# Designing a minibinder against a Streptomyces nucleoside deaminase

This site posed an awkward chemical problem: aromatic rings and prolines lay interspersed with arginines, so a binder had to cover greasy surface while accommodating positive charge right beside it. The target was a nucleoside deaminase from an unclassified Streptomyces, and the binder had 91 residues. All structures and binding outcomes here were computed, not measured.

Target sequence: MDEDRARSWLATALDEARAGLREGGVPIGAALYGADGRLLGRGHNRRVQDGDPSAHAETAAFRDAGRQRSYRGTTMVTTLSPRWYRSGPVRRFGISRVVAGEAETFRGGHDRLAGHGVGVLVLDDPACVALVREFVAARPEPWNEDTGQEWGPGP

Starting binder: SFDLDFDFDFDFKDDILDFLNLLKYAHKLFRKVAKLGSLEEKTKYFREVIRALKKLLDEEDVEYFVMEAAENLPKELRKTAYKVFKEVFAE

Predicted structure:
Amino acid sequence: MDEDRARSWLATALDEARAGLREGGVPIGAALYGADGRLLGRGHNRRVQDGDPSAHAETAAFRDAGRQRSYRGTTMVTTLSPRWYRSGPVRRFGISRVVAGEAETFRGGHDRLAGHGVGVLVLDDPACVALVREFVAARPEPWNEDTGQEWGPGP
Amino acid sequence: SFDLDFDFDFDFKDDILDFLNLLKYAHKLFRKVAKLGSLEEKTKYFREVIRALKKLLDEEDVEYFVMEAAENLPKELRKTAYKVFKEVFAE
Repeated sequence: MDEDRARSWLATALDEARAGLREGGVPIGAALYGADGRLLGRGHNRRVQDGDPSAHAETAAFRDAGRQRSYRGTTMVTTLSPRWYRSGPVRRFGISRVVAGEAETFRGGHDRLAGHGVGVLVLDDPACVALVREFVAARPEPWNEDTGQEWGPGP
Repeated sequence: SFDLDFDFDFDFKDDILDFLNLLKYAHKLFRKVAKLGSLEEKTKYFREVIRALKKLLDEEDVEYFVMEAAENLPKELRKTAYKVFKEVFAE
């Protein structure tokens, strides 16, 4: 995957994260890109806005994209590396690649995804990190609820 | 009691939206567990839900559902749900 393309795609997910922050929510964004490079769907974490712990950024992007015949060759772009167990749809539907903006503020399961044949690129984007740090400084409880719980054998 | 909608016209194998809608429904069912009285009742409820999911999904997908649906439950209930998941797939 070309890094310039990945960073362009990350900008869309980052715009979603910023929208989430402006709404008072956990600032995590996602975008799904087709094999042909078209944006299929985008969204952001709505845990706070909807009172719904299942409202992950990836889920919002999938719902915005709507029904697809195949996810082969698609790329899920997120501003934050996801936990392994939250990547069920990636594994189930054969999404080919994950691009994560950062894994500094939360160390996700992206290495485990790579071990299962998913292409993984972590961009270490300082804007993604800064956005999370701003939120956590202002609202640590929603962040800790979303990321800080012990669960299963780890990320 | 377990909702009949699991059996209708859903294509959980090939439709990501149906898969995610089932997950959202599982979240709803797991949140109801906090309102049950005894640990025995909660455990039985978890078992009924997880057995129903097993009829629709393979073990890896059911694990995903259980971990997601239980994430915001109290720690002891999260442990119970995962224990029940392991028991159901050991049957």

In the starting model, the binder's first helix laid Ile16, Phe19 and Leu20 across a patch including target Phe62, Pro89 and Phe93. Its third helix set Tyr64 and Met67 against target Tyr85, with acidic side chains reaching nearby arginines. Each step mutated the current lead, initially this design, and was compared with it.

## Step 1: Glu60 to Asp, Met67 to Gln

Binding with these two third-helix mutations was predicted to hold. The shorter Asp60 kept the salt bridge to target Arg91. Gln67 traded methionine's packing on target Tyr85 and Trp151 for a hydrogen bond to target Arg86, and gains and losses may have balanced. Neither mutation was kept.

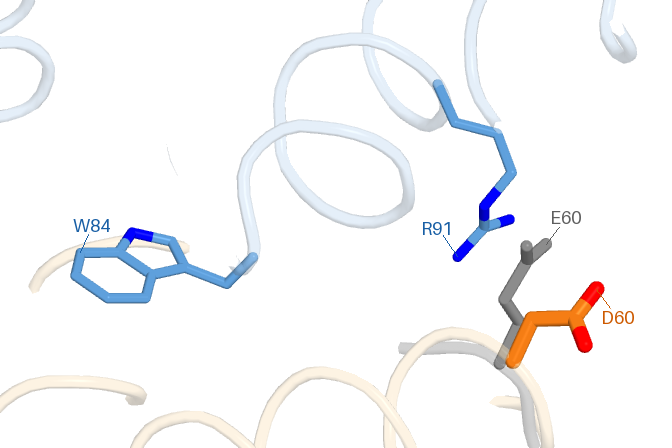
Glu60 to Asp near target Trp84 and Arg91, with the old side chain gray, the new one orange and target residues blue. Dashes in these pictures mark polar contacts in a single prediction; the text goes by what most predictions agree on, which may be fewer bonds.

## Step 2: Lys75 to Ser

For binding to the target, Lys75 to Ser was inconsequential in the prediction. Neither side chain at this fourth-helix position made a lasting contact with the target, so there was probably little to lose. The lead stayed unchanged.

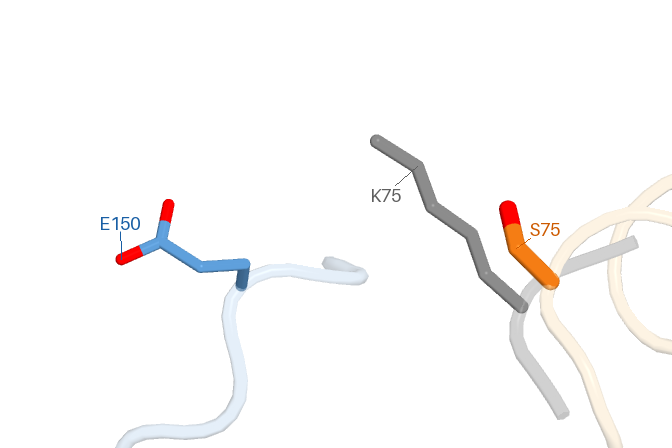
Lys75 to Ser, with target Glu150.

## Step 3: Tyr64 to Phe

Predicted binding, given Tyr64 to Phe, stayed level. Phenylalanine lay against the same target residues, Tyr85, Arg86, Gly88 and Pro89, suggesting that the ring did the work and the hydroxyl was dispensable. The lead retained tyrosine.

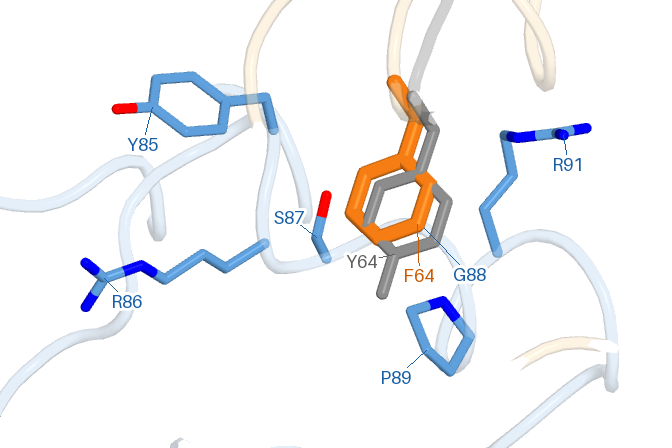
Tyr64 to Phe beside target Tyr85, Arg86, Gly88 and Pro89.

## Step 4: Glu68 to Asp

Binding with Glu68 to Asp was predicted to improve. This third-helix acid kept its hydrogen bond to target His56, its packing on His56 and Tyr85, and its salt bridge to Arg86, though it no longer lay against that arginine.

Nearby, binder Met67 reached target Trp84 and binder Glu71 paired with target Arg83. Being one methylene shorter, aspartate plausibly made the same polar bonds with less flexibility and let the helix settle better. This became the current lead.

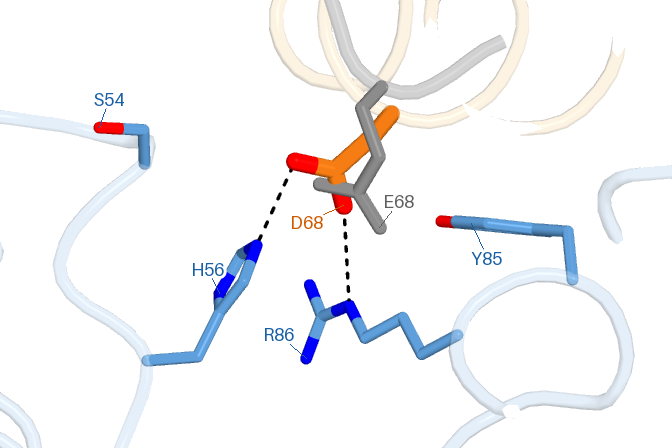
Glu68 to Asp among target Ser54, His56, Tyr85 and Arg86.

## Step 5: Tyr64 to Arg, Tyr82 to Phe

For predicted binding, this pair was severely harmful, and it was discarded. Binder Tyr64 had covered the target's Tyr85 to Pro89 stretch, while Tyr82, in the fourth helix, had touched target Pro153. The variant could not be placed reliably, so its contacts were unknown. Replacing a central ring with a positive charge amid arginines was the likelier culprit, although neither mutation was tested alone.

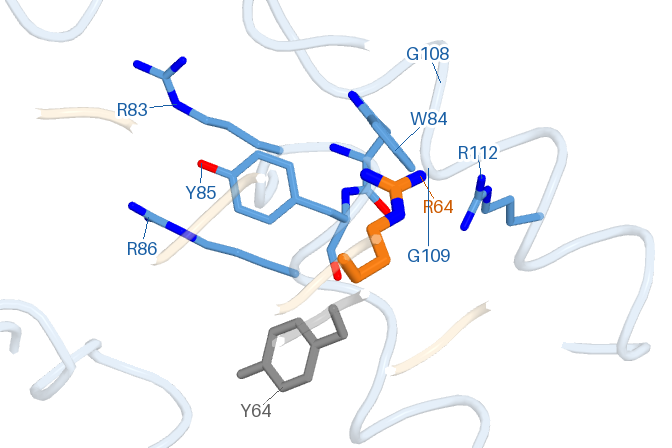
Tyr64 to Arg, laid onto the earlier design's pose, near target Arg83, Trp84, Tyr85 and Arg86.

## Step 6: Leu20 to Asp, Glu63 to Thr

Binding, given these mutations, was predicted to drop, so the lead stood. Asp20 gained a salt bridge to target Arg63 but lost leucine's contact with target Phe62. In the binder's third helix, Thr63 still touched target Trp84 but gave up glutamate's bridge to target Arg112. Putting a carboxylate at the edge of a greasy patch may have cost more than the new ion pair repaid.

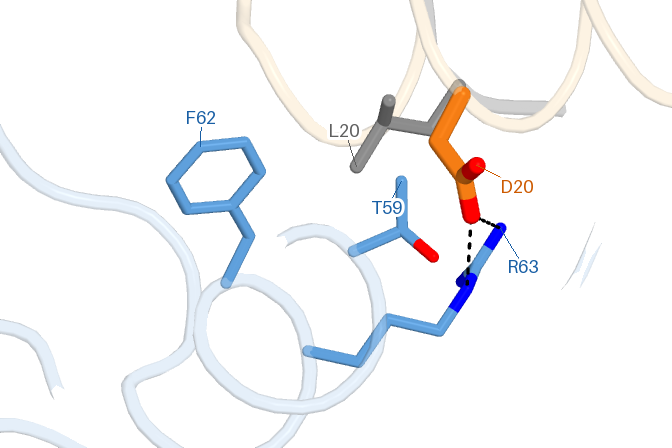
Leu20 to Asp beside target Thr59, Phe62 and Arg63.

## Step 7: Leu23 to Pro, Ala70 to Pro

Binding with the two prolines was predicted to worsen, and neither was kept. Pro70 rested on target Trp151 more fully than alanine had, but Pro23 only grazed target Ser54, where leucine had packed. Binder His27 also lost target Pro53 and Ser54. Proline lacks the backbone NH that helices rely on, so distortion of the first or third helix was a reasonable explanation.

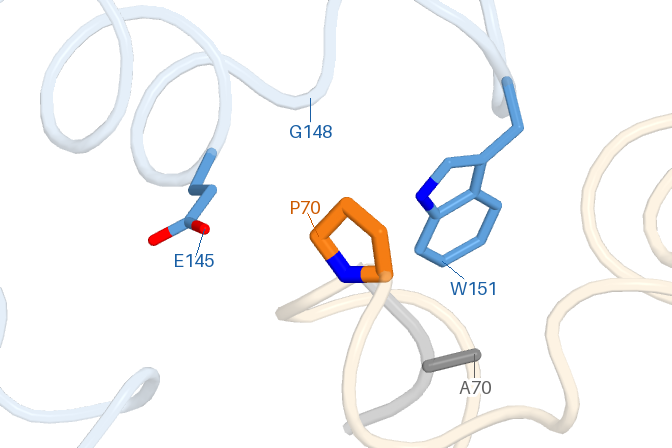
Ala70 to Pro near target Glu145, Gly148 and Trp151.

## Step 8: Glu60 to Gln, Ala70 to Phe

For binding to the target, this pair was computed to be inconsequential. Gln60 replaced the salt bridge to target Arg91 with a hydrogen bond, suggesting that charge was optional there. Alanine had brushed target Trp151, but the larger Phe70 found no steady partner. Both were left behind.

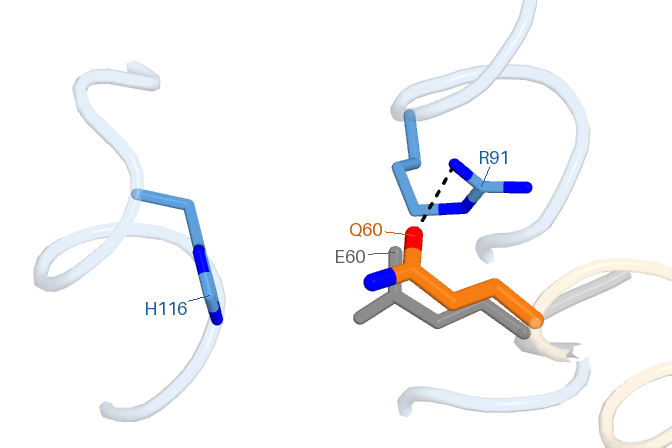
Glu60 to Gln with target Arg91 and His116.

## Step 9: Glu63 to Gln, Asp68 to Ser

Predicted binding, given these mutations, dropped. Gln63 lost hold of target Trp84 and Arg112. Ser68 made only glancing contact with target His56 and Tyr85, forfeiting both the hydrogen bond and the bridge to target Arg86. Serine was probably too short, as well as uncharged, to replace the carboxylate, though position 63 could have contributed. The lead was unchanged.

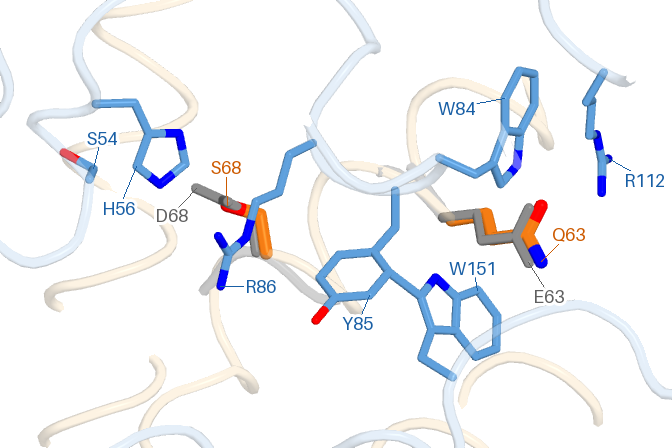
Asp68 to Ser and Glu63 to Gln, with target His56, Trp84, Tyr85, Arg86 and Arg112.

## Step 10: Phe19 to Met, Arg78 to Gln

Binding with this pair was predicted to hold. Flexible, nonpolar Met19 covered target Pro89, Arg92 and Phe93 as the ring had. In the fourth helix, Gln78 stayed against target Trp151 but lost arginine's hydrogen bond to target Gln149, apparently at little cost. Neither was adopted.

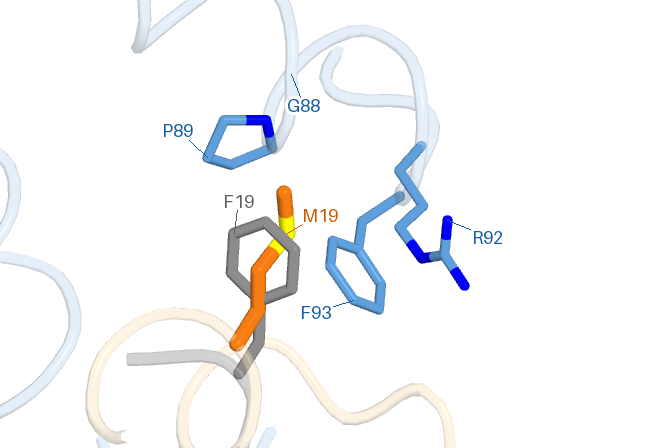
Phe19 to Met against target Gly88, Pro89, Arg92 and Phe93.

## Step 11: Asp14 to Asn, Asp68 to Glu

For predicted binding, these mutations were harmful and were set aside. Asn14, in the loop before the first helix, just brushed target Phe93, where aspartate had made no steady contact. Glu68 kept the hydrogen bond to target His56 but lay against target Arg86 without a salt bridge, and binder Met67 lost target Trp84. This fitted the preference for the shorter acid in step 4.

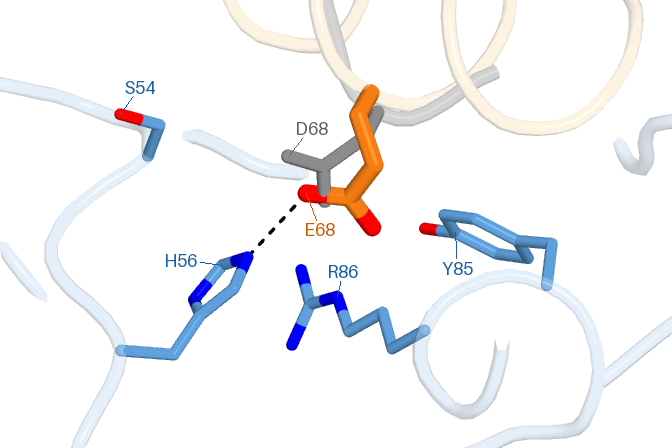
Asp68 to Glu among target Ser54, His56, Tyr85 and Arg86.

## Step 12: Glu63 to Gln, Arg78 to Glu

Binding, given this pair, was predicted to stay level, and the lead remained. Gln63 touched target Trp84 without bridging to Arg112, while Glu78 lost target Gln149 and Trp151. Those lost contacts seemed expendable, which pointed toward Ser68 as the main problem in step 9.

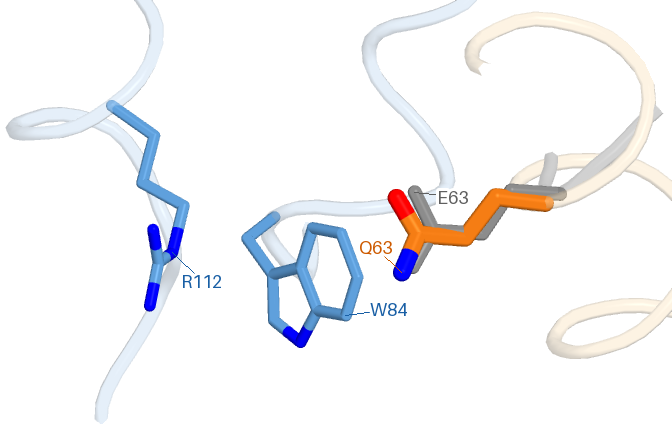
Glu63 to Gln with target Trp84 and Arg112.

## Step 13: Phe65 to Met, Asp68 to Glu

Binding with these mutations was predicted to worsen, so neither was retained. Binder position 65, in the third helix, made no lasting target contact either way. Glu68 kept both polar bonds this time but stopped packing on target His56. Fit, and not just charge, seemed to matter at 68, although Met65 might also have disturbed the binder's fold.

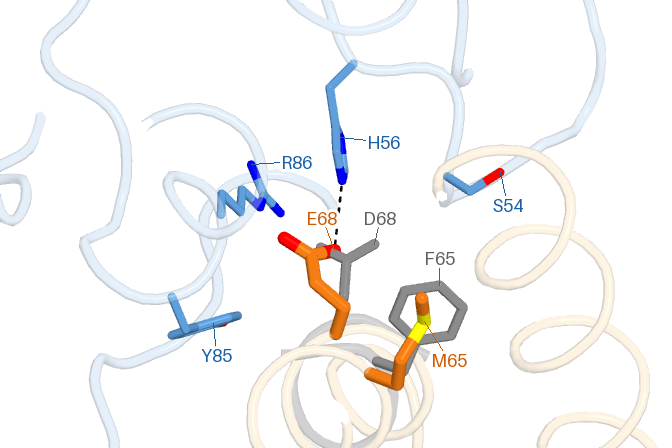
Asp68 to Glu and Phe65 to Met, with target Ser54, His56, Tyr85 and Arg86.

## Step 14: Asp14 to Asn, Phe19 to Tyr

For binding to the target, this pair was predicted to be beneficial, and it became the current lead. Asn14 again skimmed target Phe93, and Tyr19 covered the same Pro89, Arg92 and Phe93 as phenylalanine. These contacts did not explain the gain, and neither mutation could be credited alone.

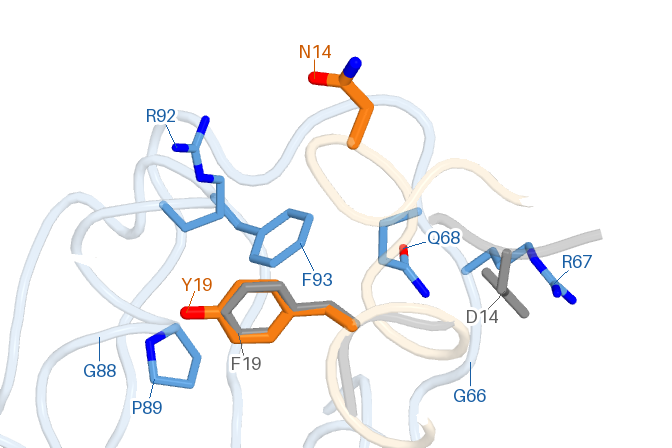
Phe19 to Tyr and Asp14 to Asn near target Gly88, Pro89, Arg92 and Phe93.

## Step 15: Asn14 to Ser, Glu63 to Leu

Predicted binding, given these mutations, stayed level. Ser14 touched target Phe93 as lightly as asparagine had. Leu63 lay on target Trp84 with no bridge to Arg112, again suggesting that this ion pair was optional. The pair was not carried forward.

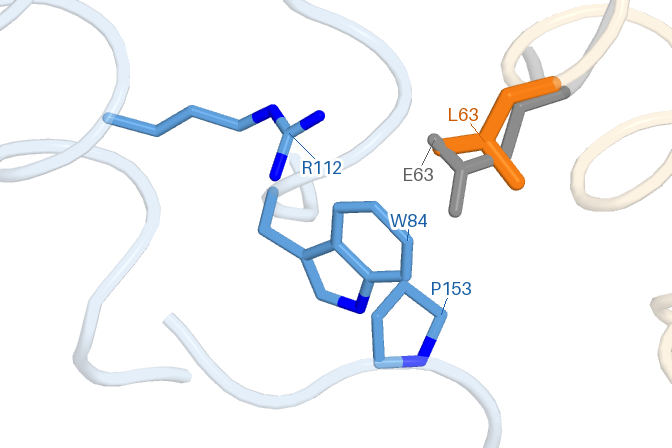
Glu63 to Leu with target Trp84, Arg112 and Pro153.

## Step 16: Phe12 to Tyr

Binding with Phe12 to Tyr was predicted to hold. This loop phenylalanine had only grazed target Phe93, and tyrosine made no steady contact, as might be expected at the interface's fringe. Phe12 stayed.

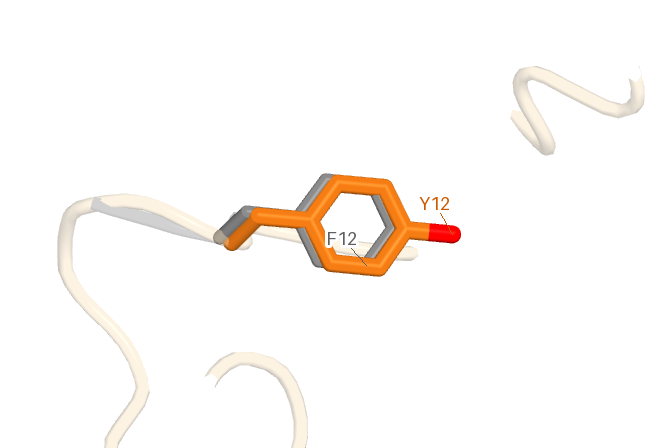
Phe12 to Tyr, with no target residue close enough to draw.

## Step 17: Leu20 to Ala, Asn21 to Val

For predicted binding, these first-helix mutations were inconsequential and were not kept. Ala20 lost target Phe62 and Arg63 and scarcely reached Thr59, while Val21 gave up the hydrogen bond to target Arg63. Binder Leu17 and Ile16 picked up target Phe62 and Pro89 respectively, perhaps compensating. Lost bulk at position 20 therefore seemed an insufficient explanation for step 6.

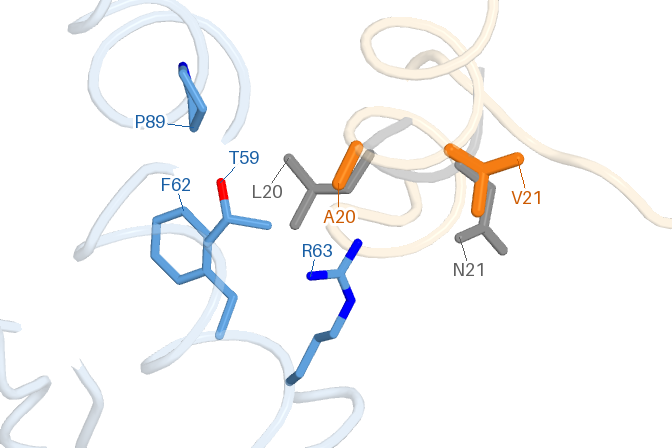
Leu20 to Ala and Asn21 to Val beside target Thr59, Phe62, Arg63 and Pro89.

## Step 18: Asn14 to Phe, Asn72 to Asp

Binding, given this pair, was predicted to rise. Phe14 packed against target Arg92 and Phe93, where asparagine had made only a glancing touch. In the loop after the third helix, Asp72 turned a hydrogen bond with target Arg47 into a salt bridge. Both suited their surroundings chemically, but their contributions were not separated. Both were kept.

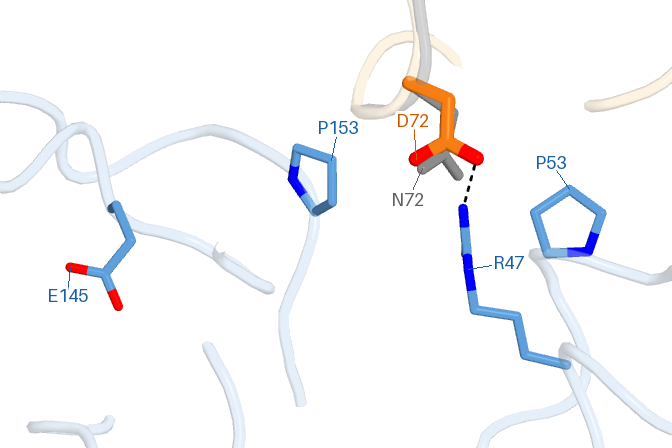
Asn72 to Asp with target Arg47, Pro53, Glu145 and Pro153.

## What this target wanted from a binder

The best design came from step 18 and carried Asp14 to Phe, Phe19 to Tyr, Glu68 to Asp and Asn72 to Asp. Its interface was modelled with confidence, and its predicted binding was far better than the starting design's.

Final binder: SFDLDFDFDFDFKFDILDYLNLLKYAHKLFRKVAKLGSLEEKTKYFREVIRALKKLLDEEDVEYFVMDAAEDLPKELRKTAYKVFKEVFAE

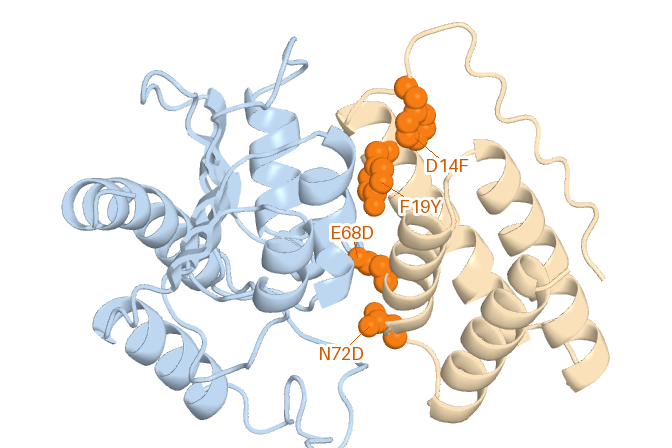
The final complex, with the target pale blue, the binder pale orange and side chains differing from the start as orange spheres.

The predictions favored two packed regions bordered by acids. Binder Phe14, Ile16, Tyr19 and Leu20 covered the target's Phe62, Pro89 and Phe93 patch, with methionine tolerated at 19 and alanine at 20. A ring at binder position 64, tyrosine or phenylalanine, lay on target Tyr85 and Gly88, while Met67 reached target Trp84 and Trp151.

The clearest preference was for aspartate at binder position 68, facing target His56 and Arg86. Binder Asp72 against target Arg47 belonged to a favorable pair, whereas the charges at binder positions 60, 63 and 78 appeared negotiable.

The predictions argued against a longer acid at 68 and, with less certainty because they came in pairs, against serine at 68, arginine at 64, aspartate at 20 and prolines within the contacting helices.